Computed effects of side-chain replacements in a two-helix minibinder against ribosomal protein L30

The target is 60S ribosomal protein L30 from Capsicum, possibly a single domain of it.

Target sequence: MVAAKKTKKTHESINNRLALVMKSGKFTLGYKTVLKTIRSSKAKLVIIANNCPPIRKSEIEYYAMLAKVGVHHYNGNNVDLGTACGKYYRVCCLSIIDPGDSDIIKSLPSDQ

Starting binder: SDSDEAAAEAEVIRLFRKLMKHRKKLKKYIKKDGGLNSPKARKELRKFKKTAKKFEKALEKLENQ

Predicted structure:
């Protein structure tokens, strides 16, 4: 009754900011392309779904750490994240190259 | 086999945790001792780099399976 409303509210705020990136910014979806943007210094923020396989998550976190790219752990699974991106498929992780009109990078805490 | 893959995955996760531990200590000593010239910071940096090589090797091993 109580705790679920707080979680919903947080998801909607991030989801609105993601939707704006999808409309006005530049991004990539998926494990391999995310790593590519980290290695090429194009990634500004990486977002990882809560059910991303631990190995894949560790690898992304490691290379993001070396490149000083922030990582945000999304409070939802790959279905939730895919829907937030406006997709009909699951998204386990994504990279934001250009936030466009969105303030998502400044508004999200990152693990550094 | 499946048990060999599970062991390899566990090793990757173990090495990642070790990396984060060395990074945490490195950051602490840089802050406490005023930079990378600190002997303790330099020691943790060497440990981090050594563990990072092992971590990358462990990842490569999984990709080749």
């Amino acid at each position: 009754m109580v705790a679920a409303k707080k979680t919903k509210k947080t998801h909607e705020s991030i989801n609105n900011r993601l939707a704006l990136v999808m409309k006005s910014g530049k991004f990539t979806l998926g494990y391999k392309t995310v790593l590519k943007t980290i290695r090429s210094s194009k990634a500004k923020l990486v977002i990882i779904a809560n059910n991303c396989p631990p190995i894949r998550k560790s690898e992304i976190e490691y290379y993001a750490m070396l490149a000083k790219v922030g990582v945000h752990h999304y409070n939802g699974n790959n279905v939730d994240l895919g829907t937030a991106c406006g997709k009909y498929y699951r998204v386990c992780c994504l990279s934001i190259i250009d936030p466009g009109d969105s303030d998502i990078i400044k508004s999200l805490p990152s693990d550094q | 086999s499946d048990s060999d893959e599970a062991a390899a995955e566990a090793e990757v996760i173990r090495l990642f945790r070790k990396l984060m531990k060395h990074r945490k200590k490195l950051k602490k000593y840089i802050k406490k001792d005023g930079g990378l010239n600190s002997p303790k910071a330099r020691k943790e940096l060497r440990k981090f780099k050594k563990t990072a090589k092992k971590f990358e090797k462990a990842l490569e091993k999984l990709e080749n399976q």

All structures and binding effects described here are computed predictions, not experimental results, and whether any of these designs really binds is unknown.

The first candidate combines F16L, K21R and K40R in the starting design, which serves as the first incumbent. Its predicted affinity is much lower, so the incumbent stays. Binder residue F16, on helix 1, packs against target residues S58, E61 and Y62, and L16 still reaches all three. Positions 21 and 40 have no steady target contact before or after. The visible losses lie elsewhere: I13 leaves P54, M20 shifts from M65 to E61, and R23 gives up its hydrogen bond to the backbone of Q112. These may contribute, but they don't clearly account for so large a drop.

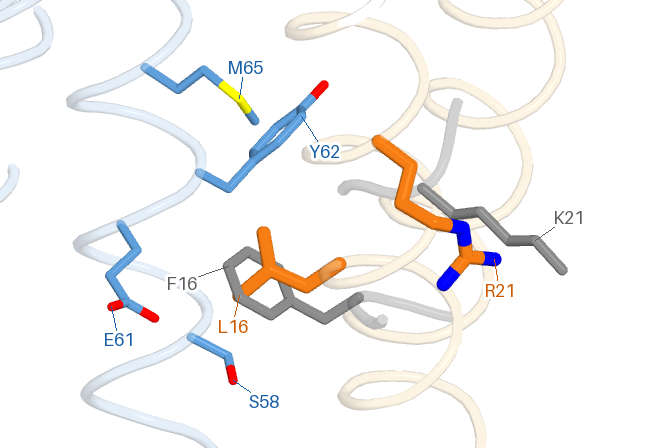
Close-up of F16L and K21R, with the old side chains gray, the new ones orange and target residues S58, E61, Y62 and M65 blue. Only one of the repeated predictions is pictured each time, with dashes for its possible hydrogen bonds; the description keeps to bonds found in a majority of the models.

The next candidate carries F16Q and E63R, and is expected to be a much weaker binder than the unchanged incumbent. Q16 keeps S58 and E61, adding a hydrogen bond to E61, but no longer packs against Y62. On helix 2, E63 sits near target residue E59, an unfavorable pairing of like charges; R63 instead forms a salt bridge with E59 and a hydrogen bond to Y31. The gains at 63 evidently don't rescue the pair. A plausible reason is that polar glutamine is a poor substitute for phenylalanine's nonpolar contact with Y62.

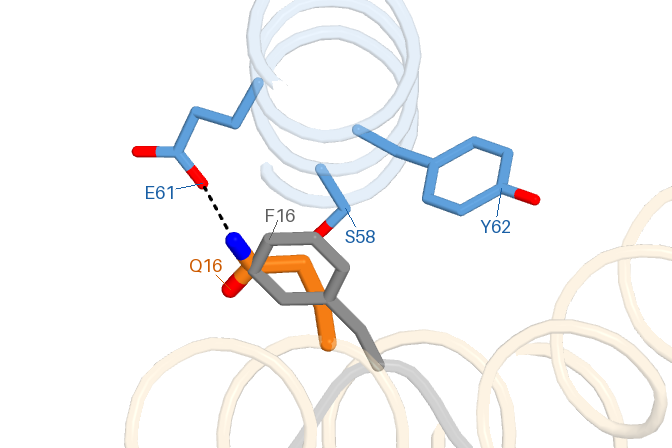
Close-up of F16Q beside target residues S58, E61 and Y62.

F16K is then paired with L62F. Predicted affinity is again much lower, and neither replacement is kept. In the incumbent, F16 covers S58, E61 and Y62 while L62, on helix 2, packs against I55. The model gives no reliable placement for this variant, so its new contacts can't be read. Lysine's charge probably suits the nonpolar part of the F16 site badly, but L62F may also contribute.

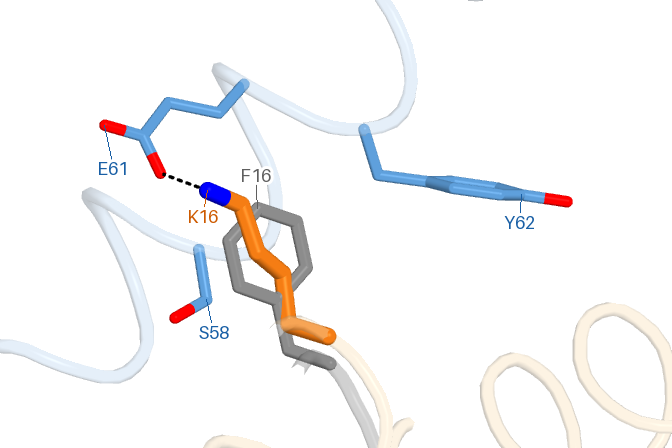
Close-up of F16K with target residues S58, E61 and Y62.

Three neighboring positions on helix 2 change together in the candidate with A52Y, F55D and E56W. It is expected to bind much more weakly, and the starting design remains the incumbent. There, A52 touches Y62, F55 packs against S58 and Y62, and E56 both packs against Y62 and hydrogen-bonds to it. No dependable pose emerges for the variant. F55D would put a charge in place of an aromatic ring, a likely handicap, though the three effects can't be separated.

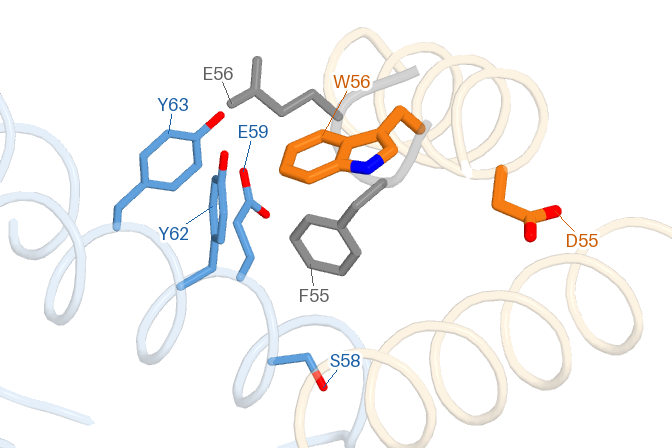
Close-up of F55D and E56W, the variant laid onto the earlier design's pose, with target residues S58, E59, Y62 and Y63.

With E9K and L62I, one replacement falls on each helix, and both original residues pack against I55. Predicted affinity is much lower; the incumbent is retained. The variant's binding position is too uncertain to show what K9 or I62 touches. Because leucine and isoleucine are both nonpolar and similar in size, and E9K is tested alongside, the old contacts alone don't explain the severity of the result.

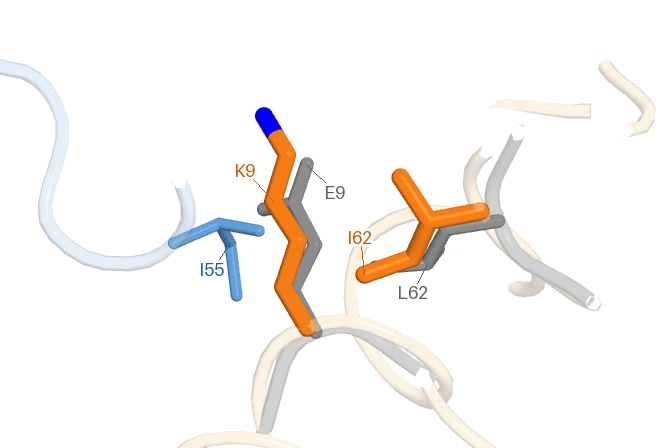
Close-up of E9K and L62I, the variant laid onto the earlier design's pose, near target residue I55.

F48H and E56R form the next pair, both on helix 2. This candidate is expected to be a much weaker binder, leaving the incumbent in place. F48 packs against M65 and L66, while E56 packs against Y62 and hydrogen-bonds to it. The replacements have no trustworthy modelled contacts. Histidine is more polar than phenylalanine, so it may cover the nonpolar M65 and L66 less well; the share due to E56R is unknown.

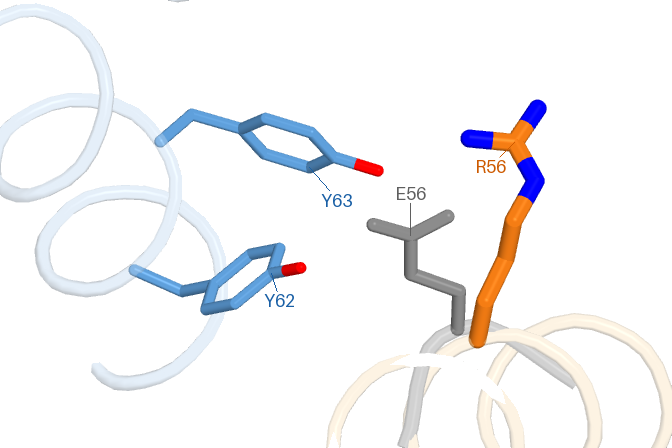
Close-up of E56R, the variant laid onto the earlier design's pose, with target residues Y62 and Y63.

A6E and L19A both lie on helix 1. Predicted affinity is essentially unchanged, and the incumbent is kept. Position 6 lacks a steady target contact with either residue. L19 packs against Y62, whereas the smaller A19 reaches nothing steadily, and R23 also loses its hydrogen bond to the backbone of Q112. The near-neutral result suggests that these lost contacts add little here, unless A6E offsets them.

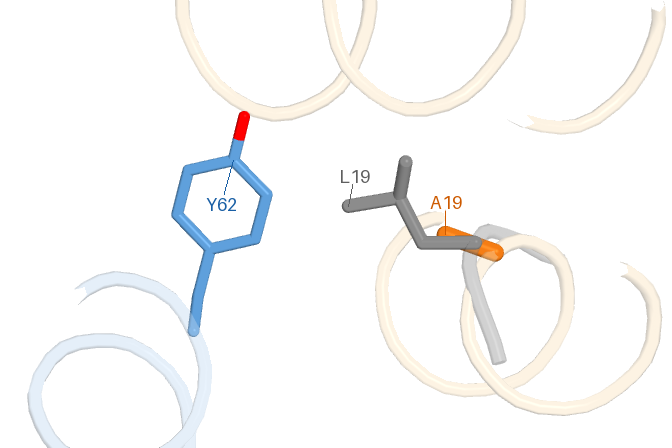
Close-up of L19A beside target residue Y62.

M20K on helix 1 is combined with A52G on helix 2. Predicted affinity is higher, and both replacements are carried forward in a new incumbent. K20 still packs against M65, while G52 only grazes Y62, which A52 had contacted more fully. Elsewhere, F16 gains contact with M65 and F55 with E59. Removing the small side chain at 52 may let the helices settle slightly closer to the target, but the pair doesn't show which replacement matters more.

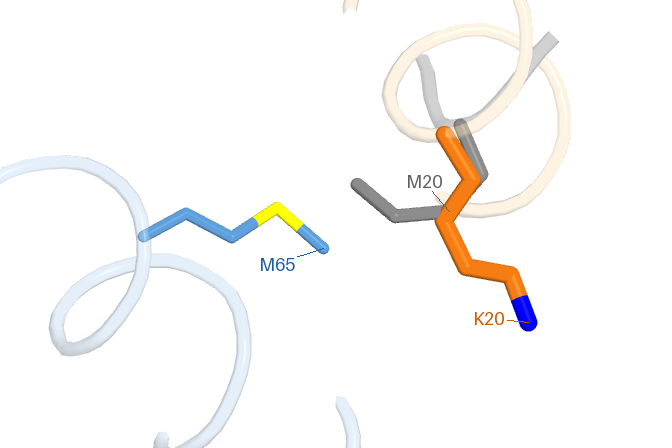
Close-up of M20K beside target residue M65.

On this new background, E9W joins E56N, and the candidate is expected to be a much weaker binder. The incumbent doesn't change. Its E9 packs against I55, and its E56 packs against and hydrogen-bonds to Y62. The variant has no well-defined placement at the interface. Asparagine is shorter than glutamate and may not maintain both interactions with Y62, although bulky W9 could equally be responsible.

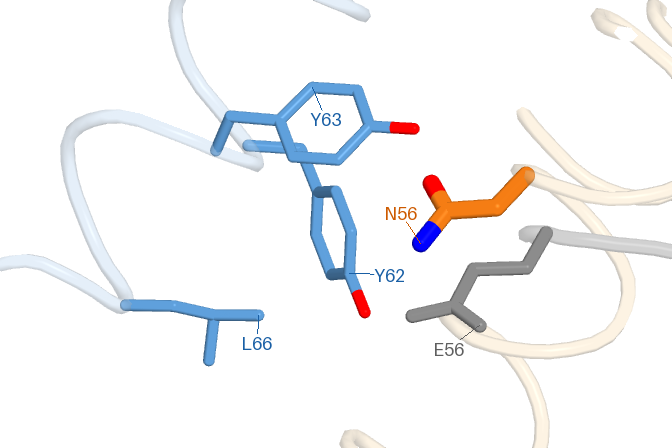
Close-up of E56N with target residues Y62, Y63 and L66.

Next come F55H and L59F, close together on helix 2. Predicted affinity falls far below that of the incumbent, which is retained. F55 covers S58, E59 and Y62, and L59 packs against E59. What replaces those contacts can't be determined with confidence. Histidine keeps an aromatic ring but is more polar than phenylalanine, a possible drawback at 55, while F59 adds bulk whose effect remains unresolved.

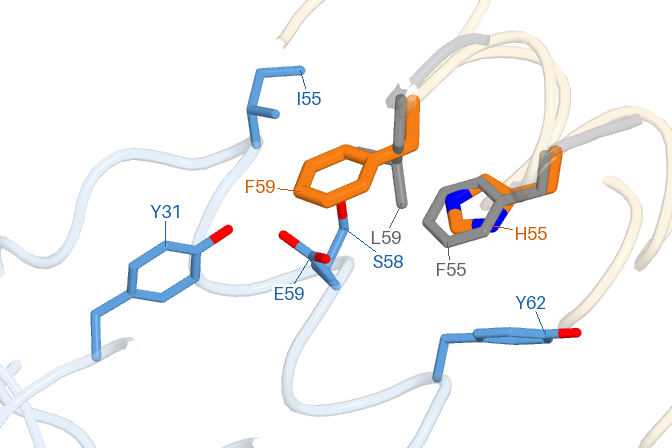
Close-up of F55H and L59F, the variant laid onto the earlier design's pose, with target residues Y31, I55, S58, E59 and Y62.

E9S, E56H and L59Y are introduced together. The resulting candidate is expected to bind much more weakly, and none of the three is adopted. They replace residues that contact I55, Y62 and E59, respectively. The variant's pose is unreliable, so no new contact can be credited or blamed. Loss of E56's paired packing and hydrogen bond with Y62 is one possible cause, but the combination doesn't isolate it.

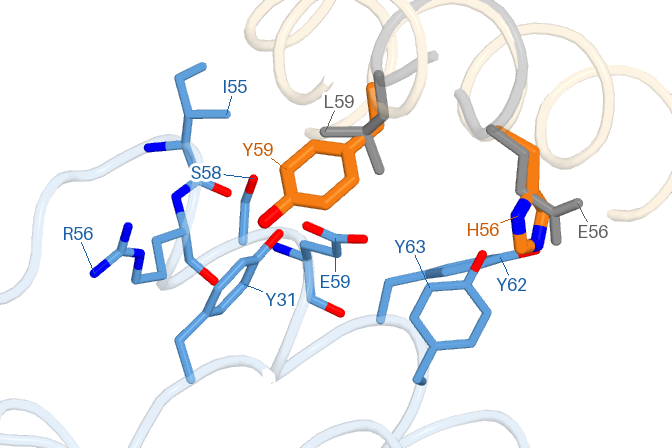
Close-up of E56H and L59Y, the variant laid onto the earlier design's pose, with target residues Y31, I55, R56, S58, E59, Y62 and Y63.

Another triple candidate contains E9M, I13R and F55M. Its predicted affinity is much lower, so the incumbent remains. M9 keeps I55 and adds P54, but R13 loses I13's packing against both residues. M55 retains Y62 while losing S58 and E59. V12 also leaves I55, and F16 leaves S58; new contacts from L19 to M65 and from the backbone of G52 to Y62 don't compensate. Charged arginine is probably unsuited to I13's nonpolar contacts, though F55M may also be harmful.

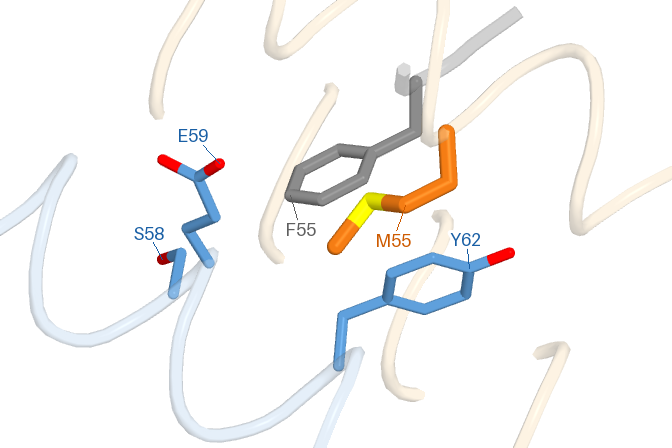
Close-up of F55M with target residues S58, E59 and Y62.

F48W and F55S alter two aromatic positions on helix 2. This candidate is expected to be a much weaker binder and doesn't displace the incumbent. F48 packs against L66, and F55 against S58, E59 and Y62. The modelled variant has no clear docked arrangement. Serine is small and polar, so it probably can't replace F55's broad contact; whether the larger W48 also hurts is uncertain.

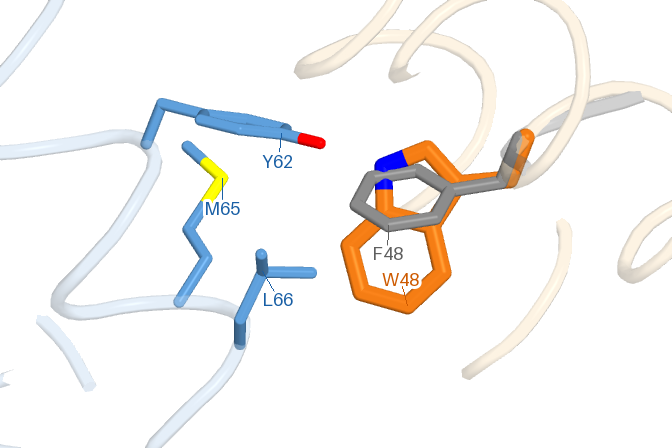
Close-up of F48W, the variant laid onto the earlier design's pose, with target residues Y62, M65 and L66.

F16L returns, now with R23H and F48L. Predicted affinity is much lower, and the incumbent stands. L16 keeps S58, E61 and Y62 but loses M65. H23 still packs against M65, while L48 gives up L66 and only brushes M65. K20 gains a salt bridge with E61, but I13 loses P54. The weaker coverage by L48 may matter, since leucine lacks phenylalanine's broad ring, but three simultaneous changes prevent a firm assignment.

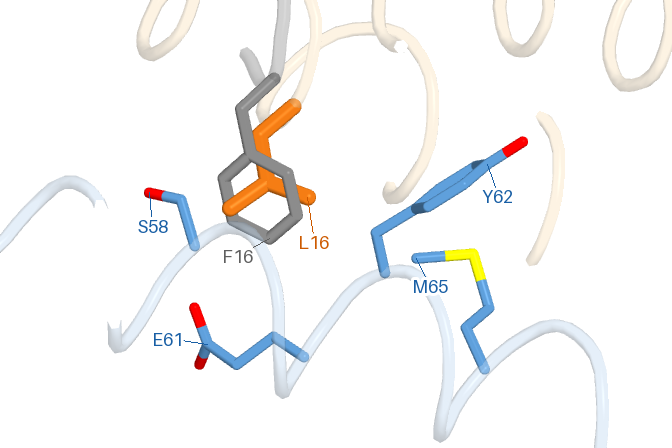
Close-up of F16L with target residues S58, E61, Y62 and M65.

K28R and N64A are placed at positions without steady target contacts. Predicted affinity is about the same, and the incumbent is left as it is. R28 and A64 make no steady target contact either. The likely reason is simply that both sites lie outside the working interface.

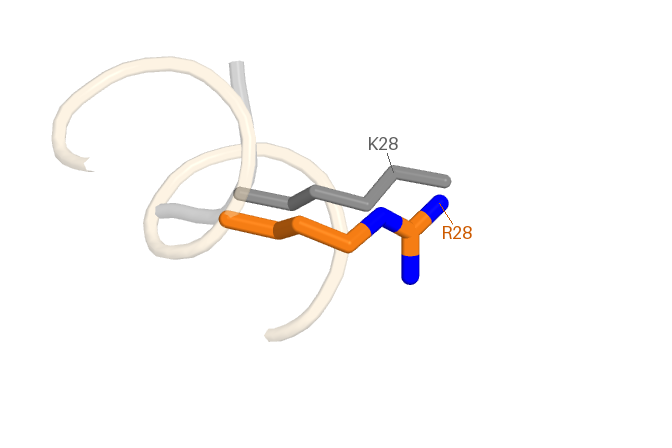
Close-up of K28R, where no target residue is close enough to be drawn.

The next candidate brings together F16L, L62A and E63K. Predicted affinity is higher, and all three replacements enter the new incumbent. L16 retains S58, E61 and Y62 without M65, A62 still packs against I55, and K63 forms a salt bridge with E59. K20 also pairs with E61, E9 gains P54 and L19 gains M65, while I13 loses its packing on P54 and I55 and F55 loses E59. The added opposite-charge pairs offer a reasonable explanation, but the individual contributions remain unknown.

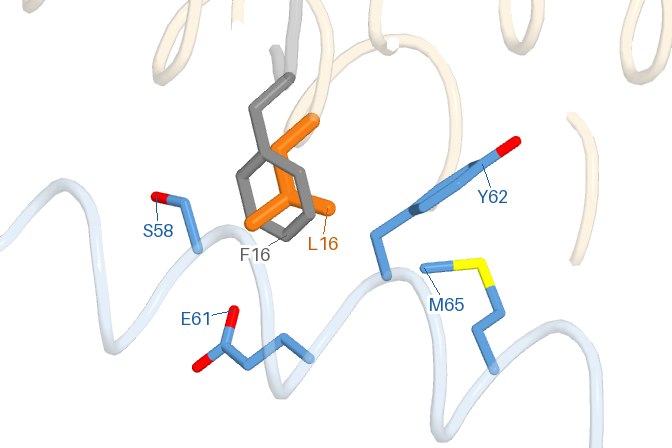
Close-up of F16L with target residues S58, E61, Y62 and M65.

E9K is tested again, this time with K27Y. The candidate is expected to be a weaker binder, and the incumbent is unchanged. K9 keeps I55 but loses P54. K27 had hydrogen-bonded to the backbone of Q112, whereas Y27 just skims target residue K68. Loss of that hydrogen bond may contribute, as may the reduced packing at position 9.

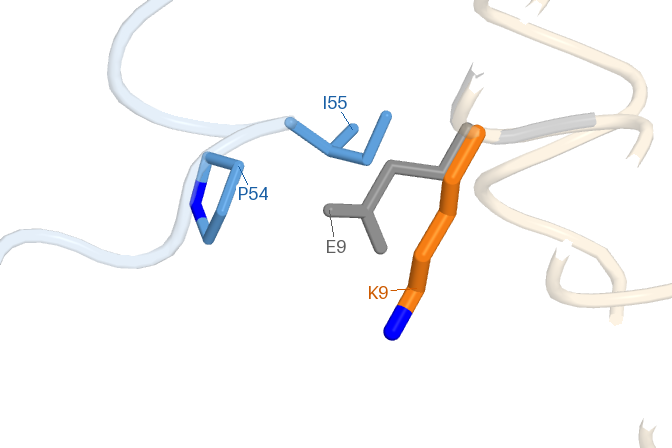
Close-up of E9K with target residues P54 and I55.

I13V, F48Y and A62Q make up the following candidate. Predicted affinity is much lower, and none of them is kept. In the incumbent, I13 lightly touches P54 and S58, F48 packs against M65 and L66, and A62 packs against I55. The variant lacks a credible pose. Y48 and Q62 both add polarity near nonpolar target side chains, a possible weakness, but the result can't be assigned to either.

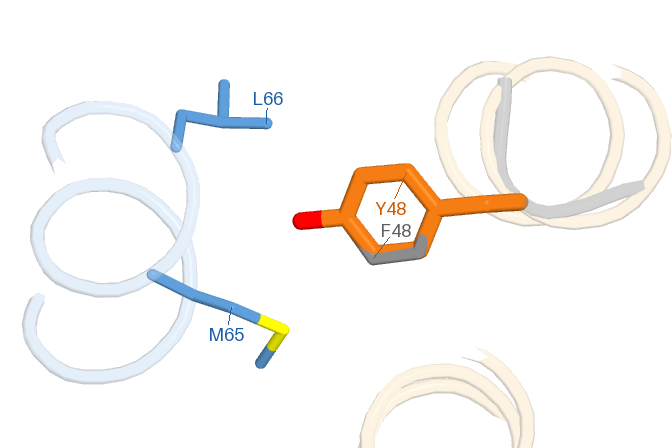
Close-up of F48Y, the variant laid onto the earlier design's pose, with target residues M65 and L66.

The best design is therefore the incumbent carrying F16L, M20K, A52G, L62A and E63K. It is expected to be a much stronger binder than the starting design, and its modelled interface is well defined.

Final binder: SDSDEAAAEAEVIRLLRKLKKHRKKLKKYIKKDGGLNSPKARKELRKFKKTGKKFEKALEKAKNQ

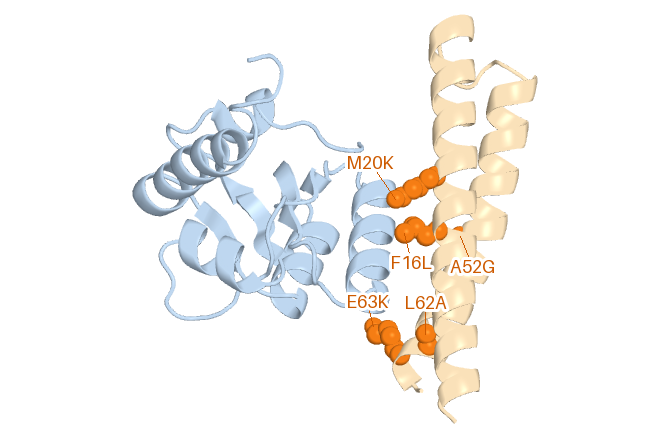
The whole final complex, with the target pale blue, the binder pale orange and the side chains that differ from the start shown as orange spheres.

For this target, the predictions favor a mostly nonpolar contact surface bordered by well-matched charges. On the binder, F48 meets M65 and L66, and F55 meets S58 and Y62; every replacement tried at either position accompanies a large predicted loss, so keeping both phenylalanines is the cautious choice. E56 also merits keeping for its packing and hydrogen bond with Y62. Position 16 favors a nonpolar side chain, but leucine's mixed results show that its partners matter. At 62, small alanine belongs to the best design, while larger or more polar choices appear only in weaker candidates. Lysines at 20 and 63 suit target residues E61 and E59, whereas glutamate at 63 places like charges together. R23 and K27 can hydrogen-bond to the backbone of the D111–Q112 loop. The predictions advise against arginine at 13 and bulk at 52, and favor caution at 9 and 59, though combined replacements leave each of these lessons provisional.